Q: The target is an N-terminal E2 ubiquitin-conjugating enzyme from a eukaryote, with the sequence: MAARYTRRLQKELGEIQRAAPAGLEIGEVTNLEHWTIGVLGAKDTLYEGEKFQLHFKFPTQYPLEAPEVTFVGNHIPMHPHIYSNGHICLSILYDGWSPVLSVQSVCLSILSMLSSSPVKERPADNDTYVKNAKGRSPKDTKWWFHDDKV

The starting design is a 92-residue minibinder: SLREEIQIFFEELRDFVPDHMSEEDQREVRQLERDFDAGRSILRRAERYADRLEKKAESDEDEDEEYREDLQYLIRLLRWLVKALEAYEASQ

Modelled complex:
């Protein structure tokens, strides 16, 4: 289904390149299956002025299946739902995915999650999680999304 | 809103069905969308359409891989639409 997959991704890419929301920046995309999106921490938050990089990997069944989304690079945000290996505990990336979501809506949800945090800290189980993940996809993790969900 | 979600599902269907499925499927999707826009309930019809396609998928076991993938994609998308319609009608 390359034509459908390609058409959807080209449409989303064009929308972001034409009118990126504040705080989002997309660089050159040479492979539609892998995107890197710059995210700037919002003003008046703990992350003001900090720059982060999100990597999106799209499965062939996208948008019926969620993209794999991780923080990458040398600066991974310190947040109670973001692991030091870049994995993100956010339900819309896993069990909360819906085909009506997009790359842009995911990025905005992640920005919202960052902006709403009152603290900079890692998840309590960070060291154990990162050790056990061993380079596996965060989609292989059984996430627990009880209570406030950030 | 739930109505906006349903409209997004129809947008995806309009983008997919003409290029990948039959003219009969295209007419079915257009009919569903027109009736939804007119305020008519389409939940049962969408469910029956998805059910028919699932039976077709079971009987078309020997079709080529591209056809089977396209049919499965349509079925999955319709099941998402049905879920959205269920929530929408419950909110009315």
């Amino acid at each position: 289904m390359a034509a459908r997959y390609t058409r959807r991704l080209q449409k989303e890419l064009g929308e972001i390149q034409r009118a990126a929301p504040a705080g989002l920046e997309i660089g050159e995309v040479t492979n539609l299956e892998h995107w890197t999106i710059g995210v700037l921490g919002a003003k008046d938050t703990l992350y003001e002025g900090e720059k982060f990089q999100l990597h999106f990997k799209f499965p062939t069944q996208y948008p019926l299946e969620a993209p794999e989304v991780t923080f990458v690079g040398n600066h991974i945000p310190m947040h109670p739902h973001i692991y030091s290996n870049g994995h993100i505990c956010l339900s819309i990336l896993y069990d909360g995915w819906s085909p009506v979501l997009s790359v842009q809506s995911v990025c905005l949800s992640i920005l919202s999650m960052l902006s709403s945090s009152p603290v900079k800290e890692r998840p309590a189980d960070n060291d154990t999680y990162v050790k056990n993940a061993k380079g596996r996809s965060p989609k292989d993790t059984k996430w627990w999304f009880h209570d406030d969900k950030v | 809103s739930l109505r906006e979600e349903i409209q997004i599902f129809f947008e995806e269907l309009r983008d997919f069905v003409p290029d990948h499925m039959s003219e009969e499927d295209q007419r079915e999707v257009r009919q569903l969308e027109r009736d939804f826009d007119a305020g008519r309930s389409i939940l049962r019809r969408a469910e029956r359409y998805a059910d028919r396609l699932e039976k077709k998928a079971e009987s078309d076991e020997d079709e080529d891989e591209e056809y089977r993938e396209d049919l499965q994609y349509l079925i999955r998308l319709l099941r998402w639409l049905v879920k959205a319609l269920e929530a929408y009608e419950a909110s009315q």

How does it sit on the target?

A: It uses two helices. On helix 1, E5, I8 and F9 cover the target's P99–V100 loop, F16 lies against target R4, and E11, E12 and D19 form salt bridges with target K11, R8 and R7, respectively. On helix 4, Y73 and R76 meet target L64, while W80 rests on target S98 and P99. All structures and effects described here are a model's predictions, plausible but unverified by experiment.

Q: The first candidate combines E12D and Q72E. Binder E12 pairs with target R8, while Q72 has no steady partner. What does this do to binding?

A: It is predicted to impair binding, and the model cannot place the binder with confidence. Aspartate keeps the charge on a shorter side chain, but the two mutations' effects cannot be separated.

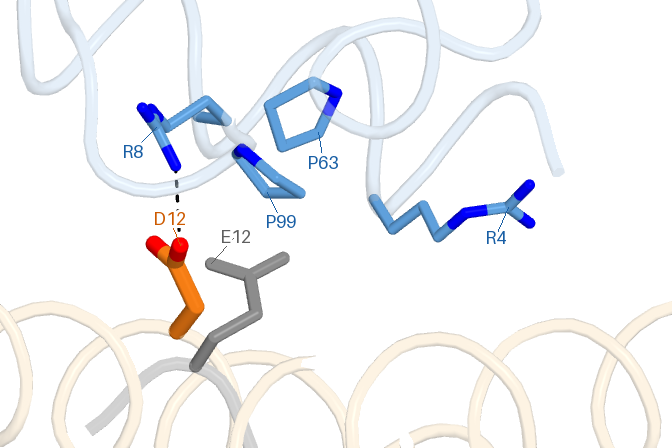
E12D is shown near target R4, R8, P63 and P99, with the old side chain gray, the new one orange and target residues blue. Each close-up shows one of several predicted models, with close polar atoms joined by dashes; the text follows the consensus of the predictions, so the two can differ.

Q: Suppose E12D comes with F16I, replacing the ring against target R4. Does that variant lose affinity?

A: Yes, predicted affinity falls, and no reliable pose emerges. A shorter acid and a branched isoleucine may fit poorly together here, though either could be responsible.

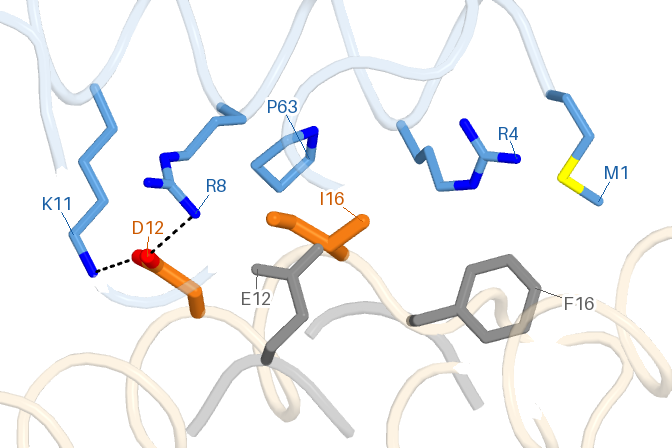
E12D and F16I are shown with target R4, R8, K11 and P63.

Q: E11K and D19K reverse the charges that pair with target K11 and R7. Is that an improvement?

A: No, a predicted regression, with the binder's position uncertain. The new lysines would face a positively charged target helix, so repulsion probably replaces attraction.

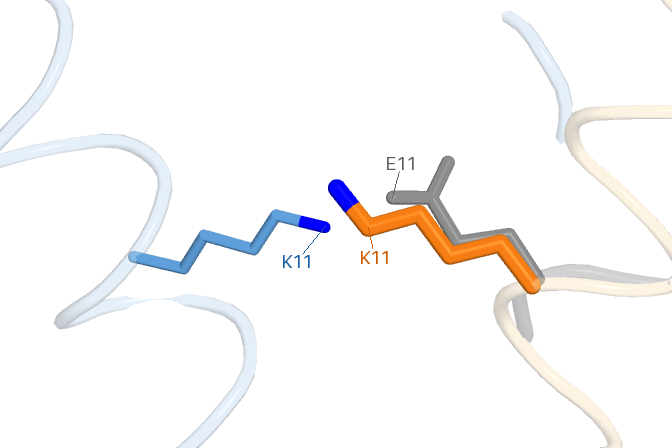
Binder E11K is shown beside target K11, overlaid on the starting pose.

Q: Binder F16 touches target R4, and Y73 touches target R4 and L64. How do F16Y and Y73E affect binding?

A: They weaken it in the model, leaving no trustworthy pose. Glutamate would be a poor cover for the hydrophobic target L64, although the added hydroxyl at binder position 16 may also matter.

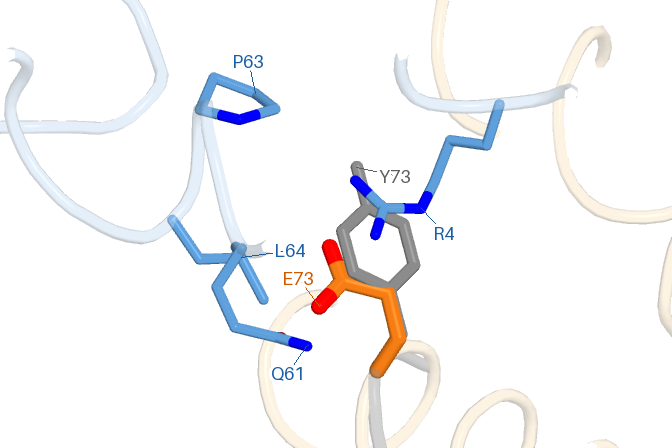
Y73E is overlaid on the starting pose, near target R4, Q61, P63 and L64.

Q: Is affinity lost with F9S and E11D? Binder F9 covers target P99 and V100, and E11 pairs with target K11.

A: Yes, a loss is predicted, and the binder has no clear placement. Small, polar serine probably leaves the nonpolar loop uncovered, and the shorter acid may reach its partner less easily.

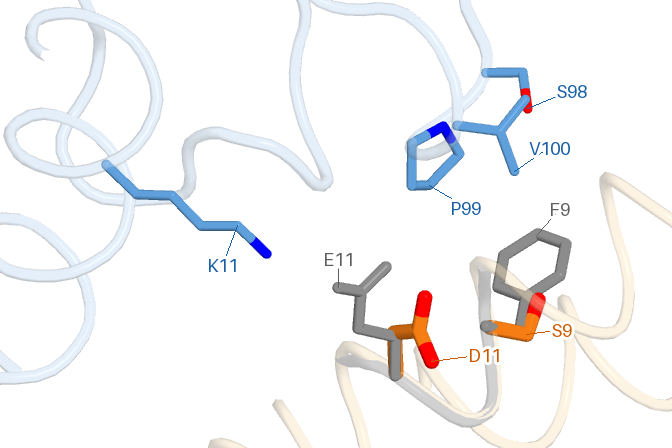
F9S and E11D are overlaid on the starting pose, with target K11, S98, P99 and V100.

Q: F9L changes that same loop contact, and D15F replaces an acid that only grazes target R7 and K11. Does this improve binding?

A: Yes, a predicted improvement, and this candidate becomes the current lead. Binder L9 still covers target P99 and V100, while F15 lies along target R7, R8 and K11. Binder E11, E12 and E66 also gain packing against target K11, P63 and M1, respectively. The new ring plausibly exploits the long hydrocarbon stems of the basic residues, though neither mutation is tested alone.

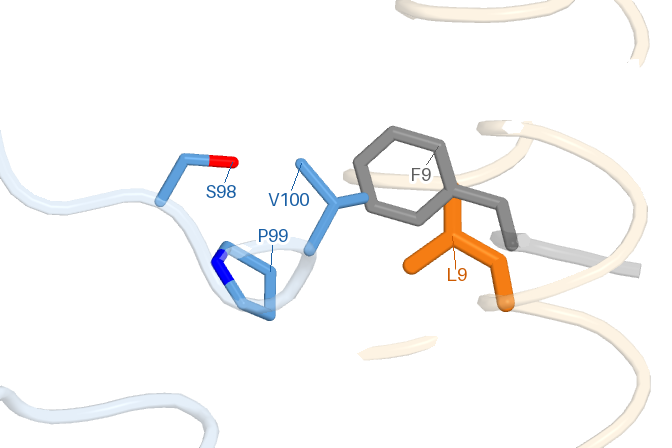
F9L is shown with target S98, P99 and V100.

Q: In that lead, L9 meets target P99 and V100, and L77 meets target L64. What do L9A and L77D do?

A: They severely impair predicted binding, and no dependable pose remains. Alanine likely covers too little surface, while aspartate puts a charge where it would be costly to bury.

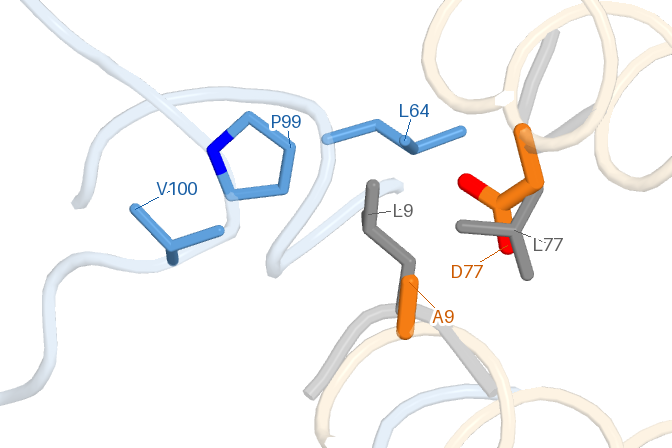
L9A and L77D are overlaid on the lead's pose, with target L64, P99 and V100.

Q: Binder D19 pairs with target R7, and Y73 now lies against target R4, Q61 and L64. Does D19Y with Y73E cost affinity?

A: Yes, the computed loss is large, and the pose is unresolved. Giving up both a salt bridge and a broad aromatic contact is the likely cause.

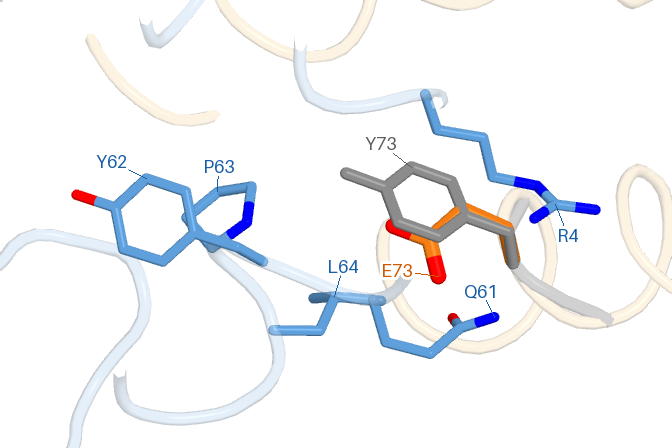
Y73E is overlaid on the lead's pose, near target R4, Q61, Y62 and L64.

Q: Take E12D with D64S. Binder E12 pairs with target R8 and touches target P63, while binder D64 sits in a loop without a steady contact. Is this better?

A: Yes, a large predicted improvement, so both mutations join the current lead. Binder D12 keeps the salt bridge but leaves target P63, and Y73 gains a hydrogen bond to the backbone of target Y62. Since E12D also appears in two poorer candidates, its effect may depend on its neighbors, or D64S may be contributing. The contacts do not fully explain so large a gain.

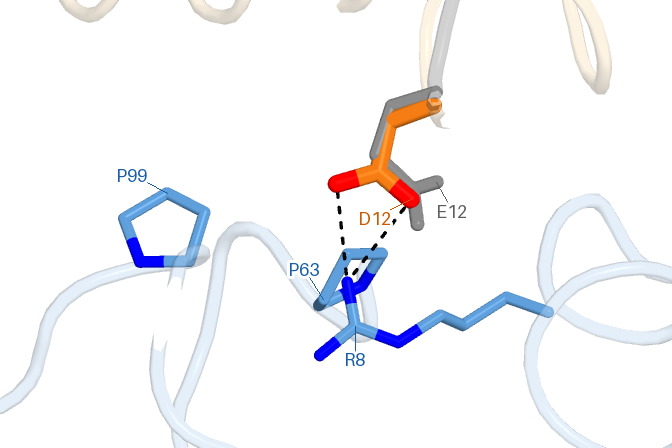
E12D is shown with target R8, P63 and P99.

Q: Binder D12 and E69 form salt bridges with target R8 and R4, respectively. What happens to binding with D12N and E69R?

A: It is predicted to stay about the same, and neither mutation is kept. Binder N12 hydrogen-bonds to target R8, while R69 only brushes target R4. A neutral polar partner for target R8 seems adequate here, and the E69 bridge appears dispensable.

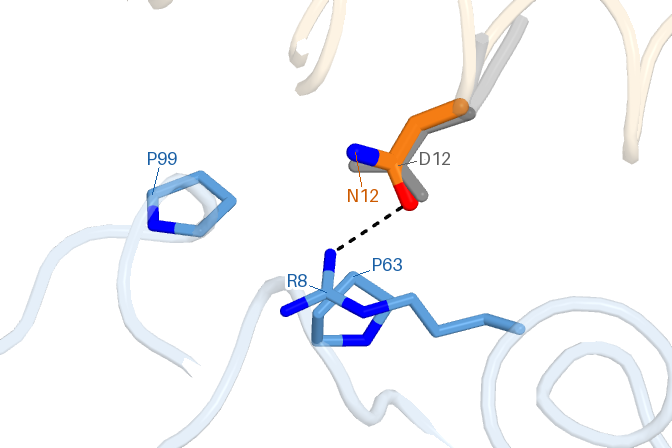
D12N is shown with target R8, P63 and P99.

Q: Binder D70 also pairs with target R4, and W80 rests on target S98 and P99. Does D70Q with W80F lose affinity?

A: Yes, predicted affinity drops sharply. Binder Q70 hydrogen-bonds to target R4, and the E69 bridge disappears too. The smaller F80 touches target L64 and P99 but leaves S98. Losing both acidic partners of that arginine, shrinking the ring, or both could explain it.

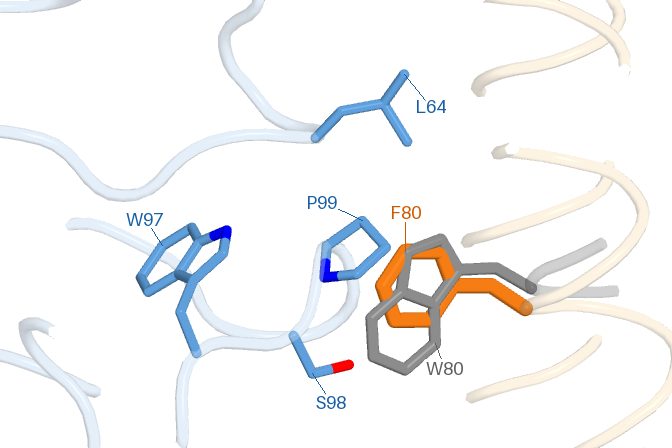
W80F is shown with target L64, W97, S98 and P99.

Q: Are Y73H and R76Y an improvement? Binder Y73 contacts target R4, Q61, L64 and the Y62 backbone, while R76 touches target L64 and pairs with target E65.

A: No, a large predicted regression, without a convincing pose. Histidine probably cannot match tyrosine's reach, and tyrosine cannot replace arginine's charge.

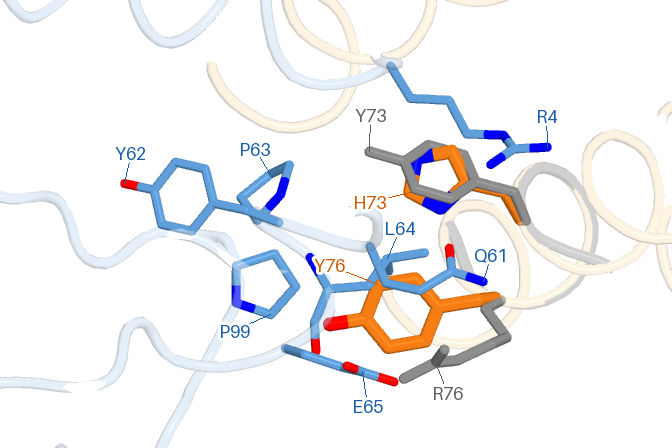
Y73H and R76Y are overlaid on the lead's pose, with target R4, Y62, L64 and E65.

Q: What do Y73I and R76M, at those same contacts, do to binding?

A: They are expected to weaken it greatly, and the binder's placement is unreliable. Neither side chain can supply the hydrogen bond or the salt bridge, suggesting that hydrophobicity alone is insufficient around target L64.

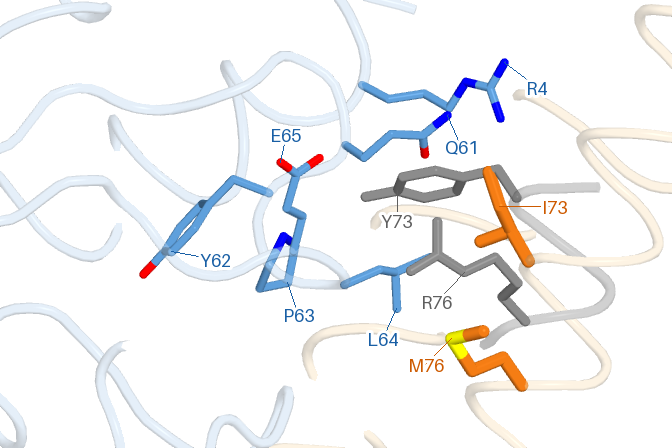
Y73I and R76M are shown with target R4, Y62, L64 and E65.

Q: I6V and R40V alter a helix 1 residue and a loop residue, neither in steady contact with the target. Does affinity suffer?

A: No, modelled affinity is roughly preserved, and the current lead stays. Neither valine engages the target, which probably explains the indifference.

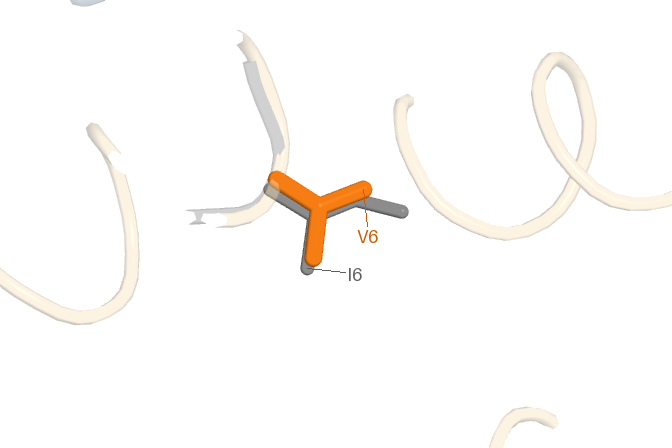
I6V is shown, with no target residue close enough to draw.

Q: Binder E5 touches target V100, and F16 touches target R4. Do E5N and F16Q make a better binder?

A: No, a far poorer one by prediction. Binder N5 still touches target V100, but Q16 turns to target R8. Binder F15 loses target R8 and K11, and R76 loses its bridge to target E65. The cost may come from this wider rearrangement.

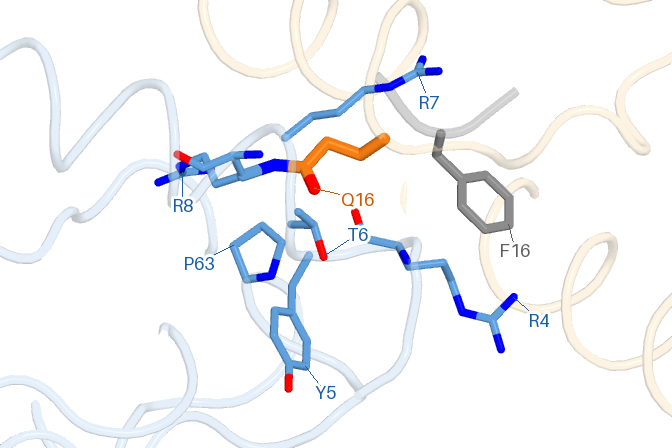
F16Q is shown with target R4, R7, R8 and P63.

Q: F16H changes that same contact with target R4, and P18E replaces a helix 1 proline with no steady partner. What is the effect on binding?

A: Predicted binding is enhanced, making this the current lead. Binder E18 forms a salt bridge with target R7. Binder H16 scarcely reaches target R4, but H20 now lies against it, while F15 loses target K11. The added bridge may help, as may removing a proline from a helix, but the credit cannot be divided.

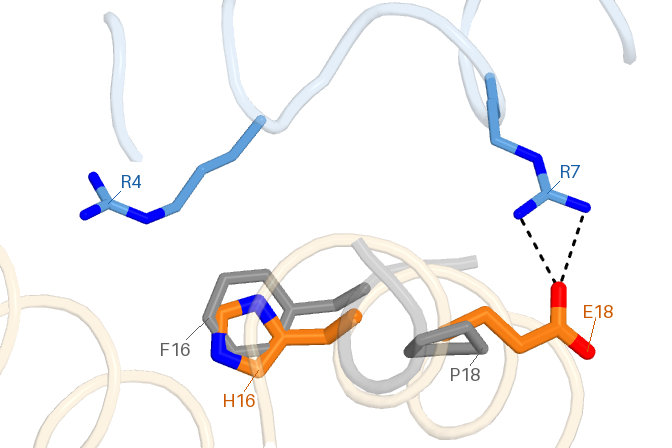
F16H and P18E are shown with target R4 and R7.

Q: Which design is best overall?

A: This one, carrying F9L, E12D, D15F, F16H, P18E and D64S. It is predicted to bind far better than the start, with a confidently modelled interface. Its sequence is: SLREEIQILFEDLRFHVEDHMSEEDQREVRQLERDFDAGRSILRRAERYADRLEKKAESDEDESEEYREDLQYLIRLLRWLVKALEAYEASQ

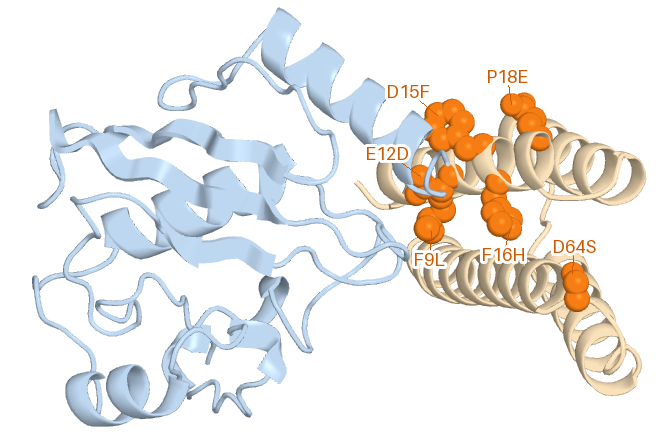
The whole complex shows the target in pale blue and the binder in pale orange, with side chains changed from the start as orange spheres.

Q: What does this target want from a binder?

A: The predictions favor acids around its basic residues: binder E11 for target K11, D12 for target R8, E18 and D19 for target R7, and D70 with the more dispensable E69 for target R4. Among these charges, they favor an aromatic ring at binder position 15.

On the target's P99–V100 loop, they favor substantial hydrophobic side chains, supplied by binder I8, L9 and W80. Around target L64, they favor binder L77 alongside Y73 and R76, which combine packing with a backbone hydrogen bond and a salt bridge.

They disfavor lysines facing the basic helix, small residues at binder position 9, an acid at 77, and the replacements tried at 73 and 76. Because every candidate changes two residues, each single-position preference remains an inference.